Reshaping a nanobody against ThiS

The binder covers a patch of strands and loops on ThiS, a sulfur carrier protein from Fusobacteriota, where hydrophobic side chains lie among charged ones. Every structure and binding outcome here comes from computation, not experiment.

The target sequence: MAVTINGLIEKNVIGKTIEELINMKKLEKKSLIVEYNYNILKKENWDSTIIDDKDNIELLNFVGGG

The starting nanobody: QVQLQESGGGLVQAGGSLRLSCAASGSILGLIRDGWYRQAPGKLRELVAAIMGGGSTSYADSVKGRFTISRDNAKNTVYLQMNSLKAEDTAVYYCNAILLEEGEVVMYWGQGTQVTVSS

Numbering is sequential along each chain, not by antibody convention. Swapped residues are always the binder's, and the partners they touch are the target's. Initially, the binder's Arg33 and Tyr37 bond to the target's Glu35, while its CDR loops cover the target's Ile33, Ile40, Leu60 and Phe62.

Round 1 puts leucine in place of Ile32 (CDR1), which touches target Ile33 and Phe62, tyrosine in place of Ile98 (CDR3), on Ile40, and phenylalanine in place of Met107 (CDR3), on Glu35 and Ile40. The variant ranks far worse. No reliable pose emerges; the rings may crowd Ile40.

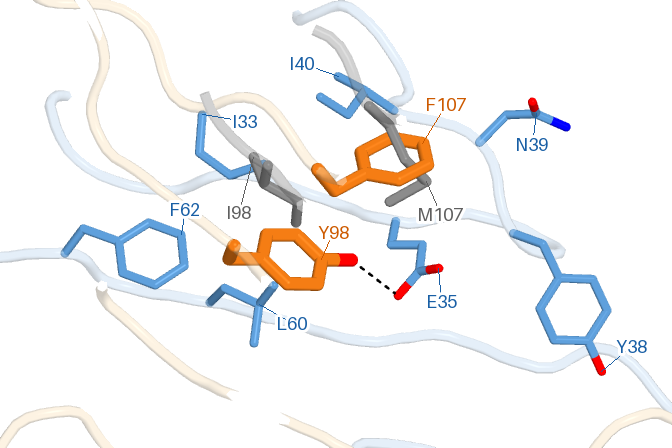
Phe107 and Tyr98 near target Glu35 and Ile40, with old side chains gray, new ones orange and target residues blue. Only one of the repeated predictions is pictured each time, with dashes for its possible hydrogen bonds; the text counts only contacts that most of the models share.

Round 2 tries methionine in place of Arg33 (CDR1), Ile98 and Val105 (CDR3). The arginine forms a salt bridge with Glu35, and the others touch Ile40. This is predicted to impair binding greatly. The pose is uncertain, but methionine cannot supply that bridge.

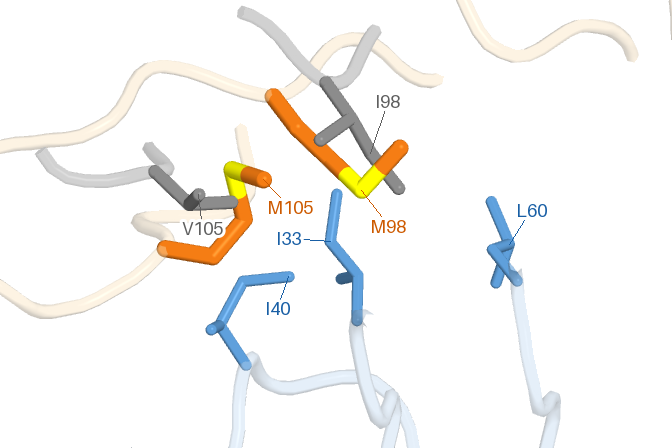
Met105 and Met98 near target Ile33 and Ile40.

Round 3 brings phenylalanine in place of Leu29, which lacks steady contact, aspartate in place of Ile32, on Phe62, and lysine in place of Arg33, Glu35's partner. The set ranks far worse, without a dependable pose. Aspartate plausibly suits its hydrophobic neighbors poorly.

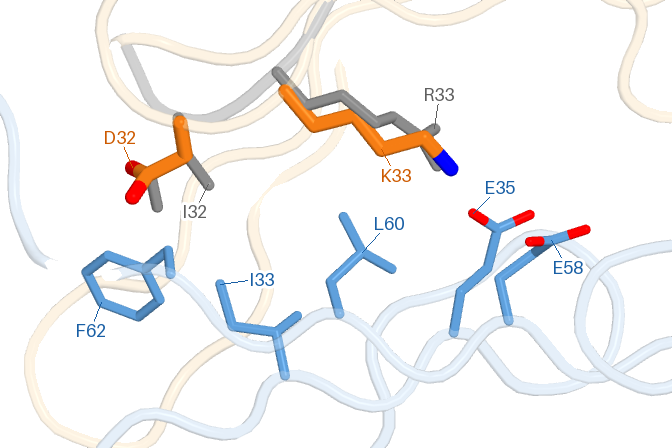
Lys33 and Asp32 near target Glu35 and Phe62.

Round 4 has glutamate in place of Gly30 and isoleucine in place of Leu31, neither previously in steady contact, plus phenylalanine in place of Met52 (CDR2), on Leu60. These swaps are predicted to improve binding and carry forward. Glu30 rests against Phe62, Ile31 grazes it, and Phe52 stays on Leu60. Fuller coverage of Phe62 may explain the gain.

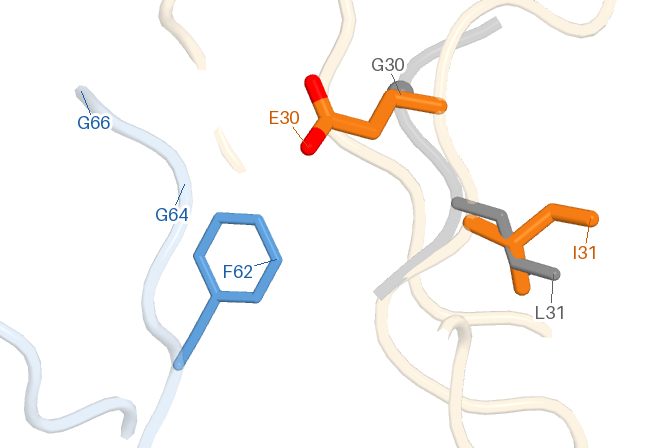
Glu30 and Ile31 near target Phe62.

Round 5 puts serine in place of Glu30, on Phe62, aspartate in place of Glu104, currently without steady contact, and serine in place of Met107, which spans Glu35 and Tyr38 through Ile40. The prediction is strongly deleterious. Ser30 and Asp104 hold no steady contact and Ser107 keeps only Ile40, suggesting that the serines are too short.

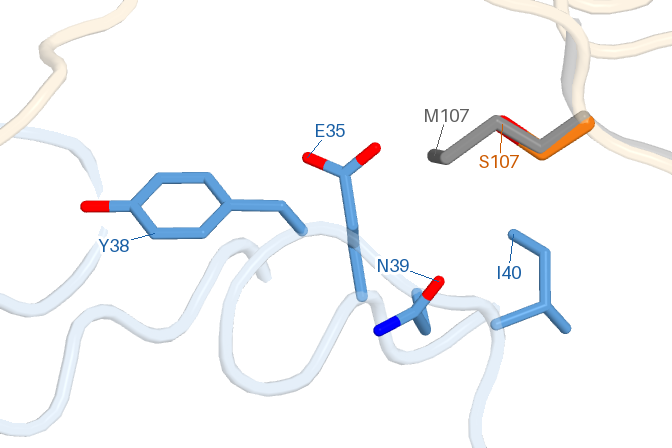
Ser107 near target Tyr38, Asn39 and Ile40.

Round 6 tries methionine in place of Glu30, on Phe62, and tyrosine in place of both Arg33, bridging to Glu35, and Val105, on target Ile33 and Ile40. It ranks far below the best design so far. With no trustworthy pose, the missing positive charge is only a suspect.

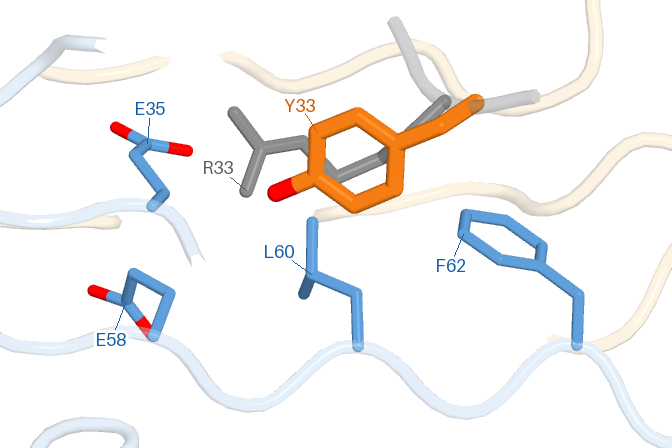
Tyr33 near target Glu35 and Leu60.

Round 7 uses alanine in place of Glu30 and isoleucine in place of Leu100, both on Phe62, with lysine in place of Met107, beside Tyr38 and Ile40. Binding is predicted to be severely impaired. The pose is unresolved; burying lysine's charge could be costly.

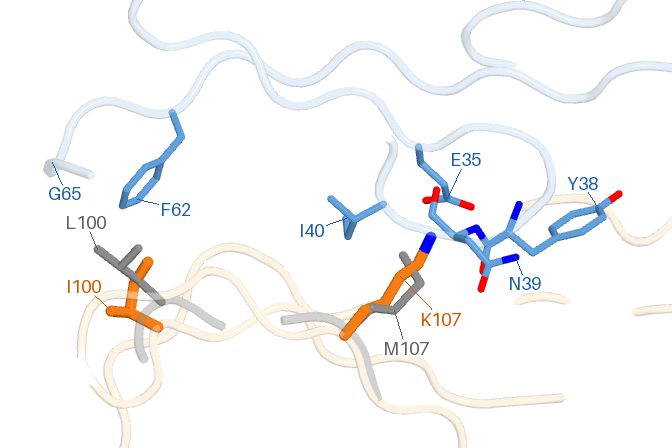
Lys107 and Ile100 near target Ile40 and Phe62.

Round 8 puts asparagine in place of Phe52, on Leu60, histidine in place of Thr57 (CDR2), without steady contact, and glycine in place of Ile98, on Ile40. The combination ranks better and becomes the best design so far. The pose shifts: Asn52 meets Phe62, His57 forms a backbone-to-backbone hydrogen bond with Val63, and Gly98 only brushes Ile40. The binder's Glu30 leaves Phe62, its Ile32 moves to Ile40, and its Arg33 gains target Ile33 and Phe62. Smaller residues at 52 and 98 may let CDR2 settle along the target's tail, though no swap is isolated.

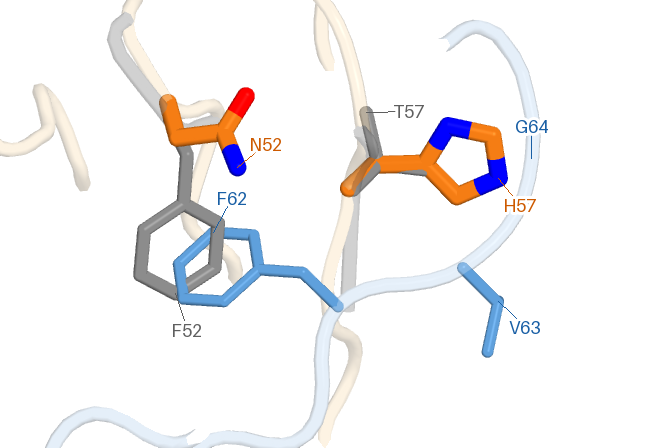
His57 and Asn52 near target Phe62, Val63 and Gly64.

Round 9 tries leucine in place of Ile51, which grazes Phe62, tyrosine in place of His57, bonded to Val63, and leucine in place of Gly98, which brushes Ile40. The result ranks far worse. Leu98 presses on Ile40, while Leu51 and Tyr57 have no steady partner. The binder's Ile32 returns to Phe62, so bulk at 98 may push the pose back.

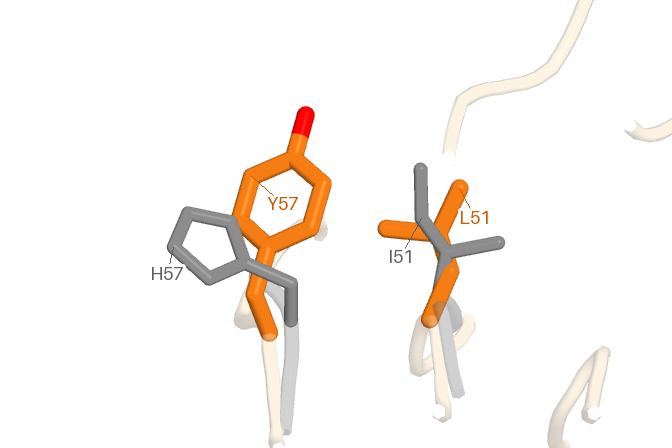
The binder's Tyr57 and Leu51, with no target residue close enough to draw.

Round 10 has leucine in place of His57, Val63's partner, isoleucine in place of Ser58, which touches Phe62 and hydrogen-bonds to Asn61's backbone, and phenylalanine in place of Met107, on Asn39 and Ile40. A strongly deleterious prediction follows. No pose is credible, but isoleucine lacks the hydroxyl that probably makes serine's bond.

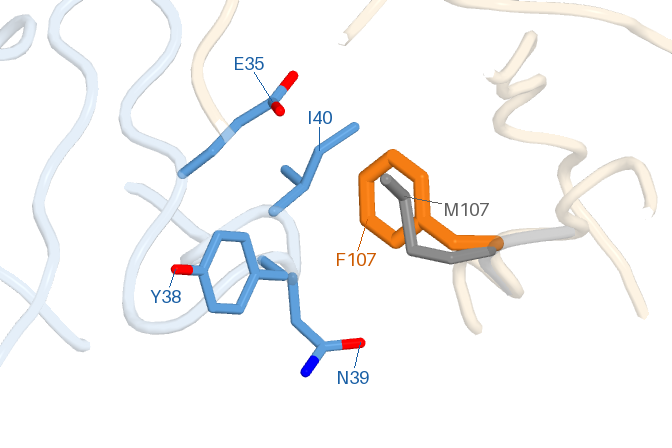
Phe107 near target Asn39 and Ile40.

Round 11 puts isoleucine in place of Ala50, on Phe62, arginine in place of Gly55, skimming Gly65 and Gly66, and glycine in place of Ser56, which touches Phe62 and bonds to Gly64's backbone. It ranks far worse, with no settled pose. Crowding and a lost hydroxyl are both possible causes.

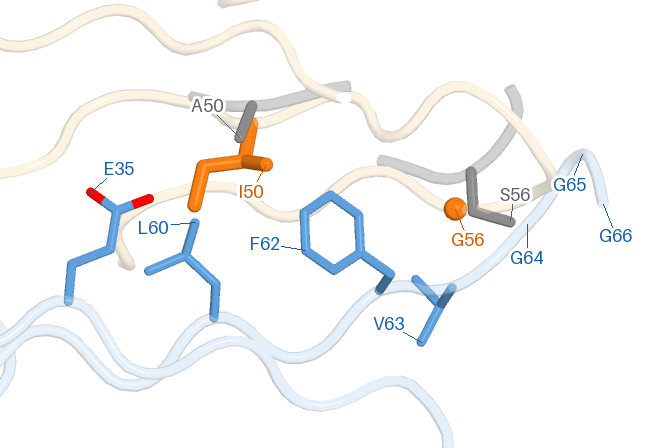
Gly56 and Ile50 near target Phe62 and Gly64.

Round 12 brings aspartate in place of Ser56 and tyrosine in place of both Ser58 and Met107. The serines bond to Gly64 and Asn61, and the methionine covers Asn39 and Ile40. This is predicted to impair binding sharply. Asp56 lies along Phe62 through Gly64, Tyr58 touches Leu60 and Phe62, and Tyr107 adds a bond to Ile40's backbone. Both serine bonds vanish, however, and the new contacts apparently cannot compensate.

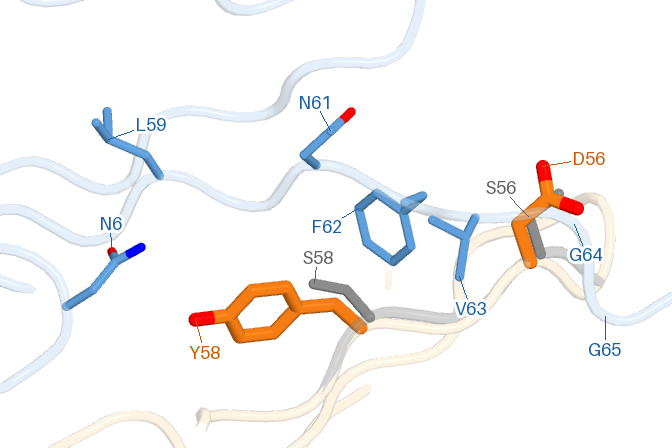
Asp56 and Tyr58 near target Asn61, Phe62 and Gly64.

Round 13 tries lysine in place of Ile32, on Ile40, and aspartate in place of both Ser58, bonded to Asn61, and Gly98, at Ile40's edge. The variant ranks far worse. Its pose is unreliable; charges probably sit badly against hydrophobic Ile40.

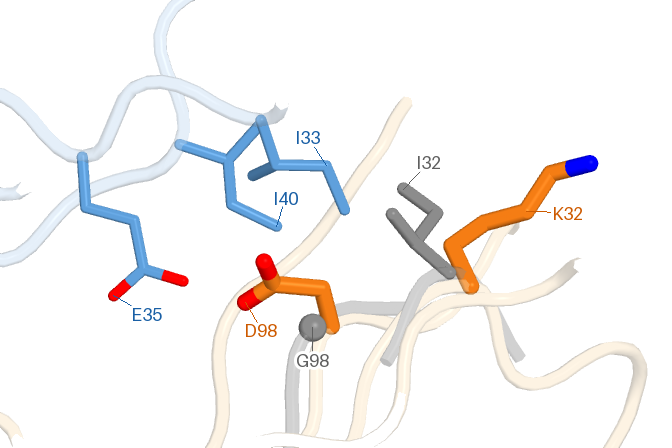
Lys32 and Asp98 near target Ile33 and Ile40.

Round 14 puts proline in place of Ser56 and glycine in place of Ser58, the partners of Gly64 and Asn61, with glutamate in place of Val105, on Ile40 and Lys42. The swaps are predicted to be highly deleterious. No convincing pose forms, perhaps because both hydroxyls are gone.

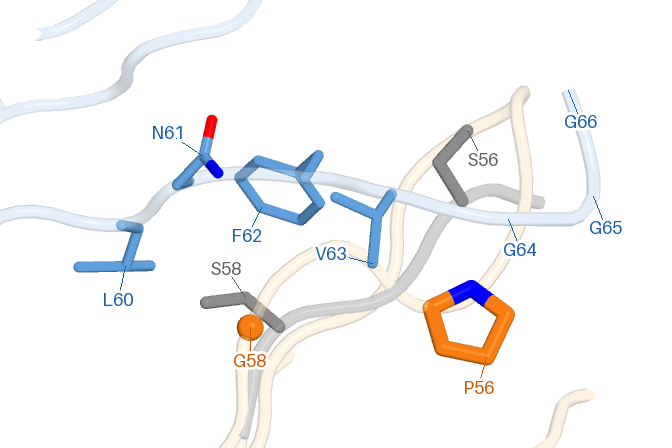
Pro56 and Gly58 near target Asn61, Phe62 and Gly64.

Round 15 has leucine in place of Ile32, on Ile40, lysine in place of Arg33, which bridges to Glu35 and touches Phe62, and aspartate in place of Ser56, bonded to Gly64. It ranks worse. Leu32 keeps Ile40, and Lys33 keeps the bridge but trades Phe62 for Leu60. Asp56 again lacks the Gly64 bond, and the binder's Trp109 leaves Tyr38. Preserving charge alone seems insufficient.

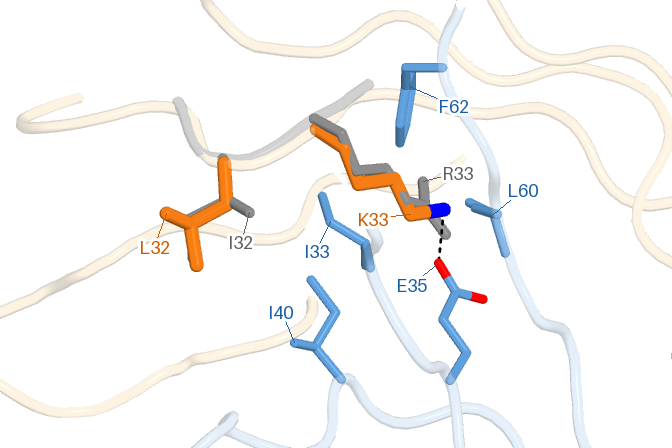
Lys33 and Leu32 near target Glu35, Ile40 and Leu60.

Round 16 tries leucine in place of Gly54, which skims Gly66, glycine in place of Ser58, bonded to Asn61, and leucine in place of Gly103, whose backbone bonds to Lys42. This is predicted to impair binding. All the new residues merely graze the target. The Asn61 and Lys42 bonds disappear, as does one from the binder's Arg45 to Tyr38, which likely explains the decline.

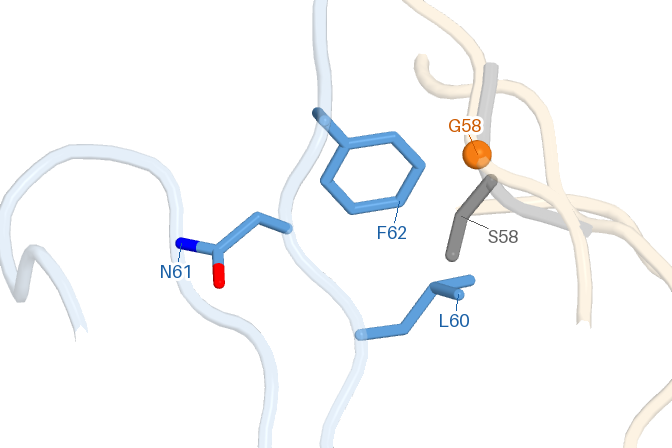
Gly58 near target Leu60, Asn61 and Phe62.

Round 17 puts leucine in place of Arg33, Glu35's partner, phenylalanine in place of His57, bonded to Val63, and alanine in place of Met107, on Asn39 and Ile40. The design ranks far worse. No pose is dependable, though leucine cannot form the salt bridge and alanine offers little surface.

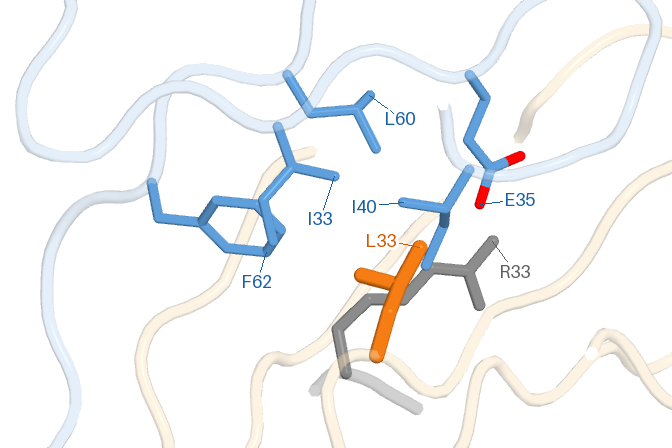
Leu33 near target Glu35 and Phe62.

Round 18 brings phenylalanine in place of Ala50, on Phe62, threonine in place of Ser56, bonded to Gly64, and tyrosine in place of His57, bonded to Val63. Severely impaired binding is predicted, without a firm pose. Threonine retains a hydroxyl, so added bulk around Phe62 is a plausible cause.

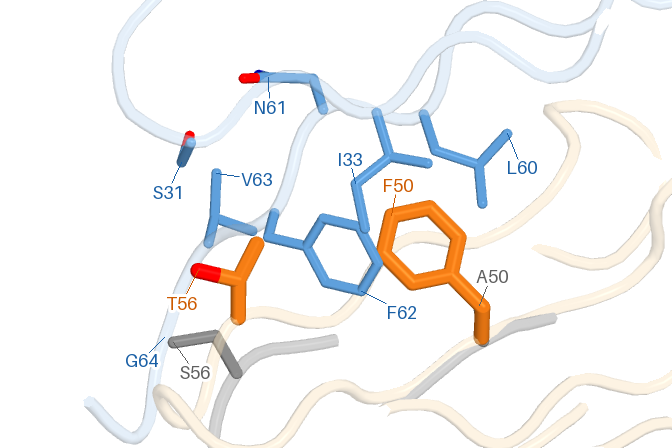
Phe50 and Thr56 near target Leu60, Phe62 and Gly64.

The best design overall comes from round 8. It carries Glu30, Ile31, Asn52, His57 and Gly98, ranks better than the start, and has a confidently predicted interface.

Its sequence: QVQLQESGGGLVQAGGSLRLSCAASGSILEIIRDGWYRQAPGKLRELVAAINGGGSHSYADSVKGRFTISRDNAKNTVYLQMNSLKAEDTAVYYCNAGLLEEGEVVMYWGQGTQVTVSS

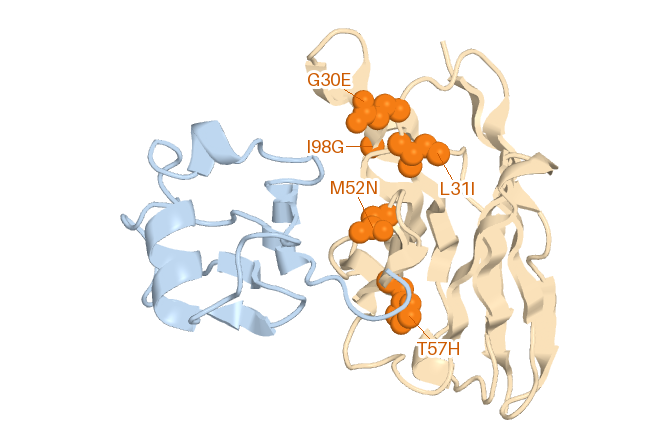
The whole final complex, target pale blue and binder pale orange, with side chains that differ from the start as orange spheres.

Because swaps always come in groups, individual preferences remain inferences. The predictions favor arginine at binder position 33, pairing with the target's Glu35 while touching its Ile33 and Phe62. Along the target's tail they favor a compact CDR2: Ala50 and Asn52 against Phe62, Ser56 and Ser58 bonding to the backbone of Gly64 and Asn61, and His57 pairing its backbone with Val63's.

Around the target's Ile40, they favor the binder's hydrophobic Ile32, Val105 and Met107, with glycine at 98 leaving room and Gly103 bonding to Lys42. The framework's Tyr37, Arg45, Leu47 and Trp109, never swapped, cover the target's Glu35, Tyr38, Glu58 and Leu60. The predictions argue against removing the positive charge at binder position 33, adding charges or rings beside target Ile40, enlarging binder position 50, or giving up the CDR2 serines for extra packing.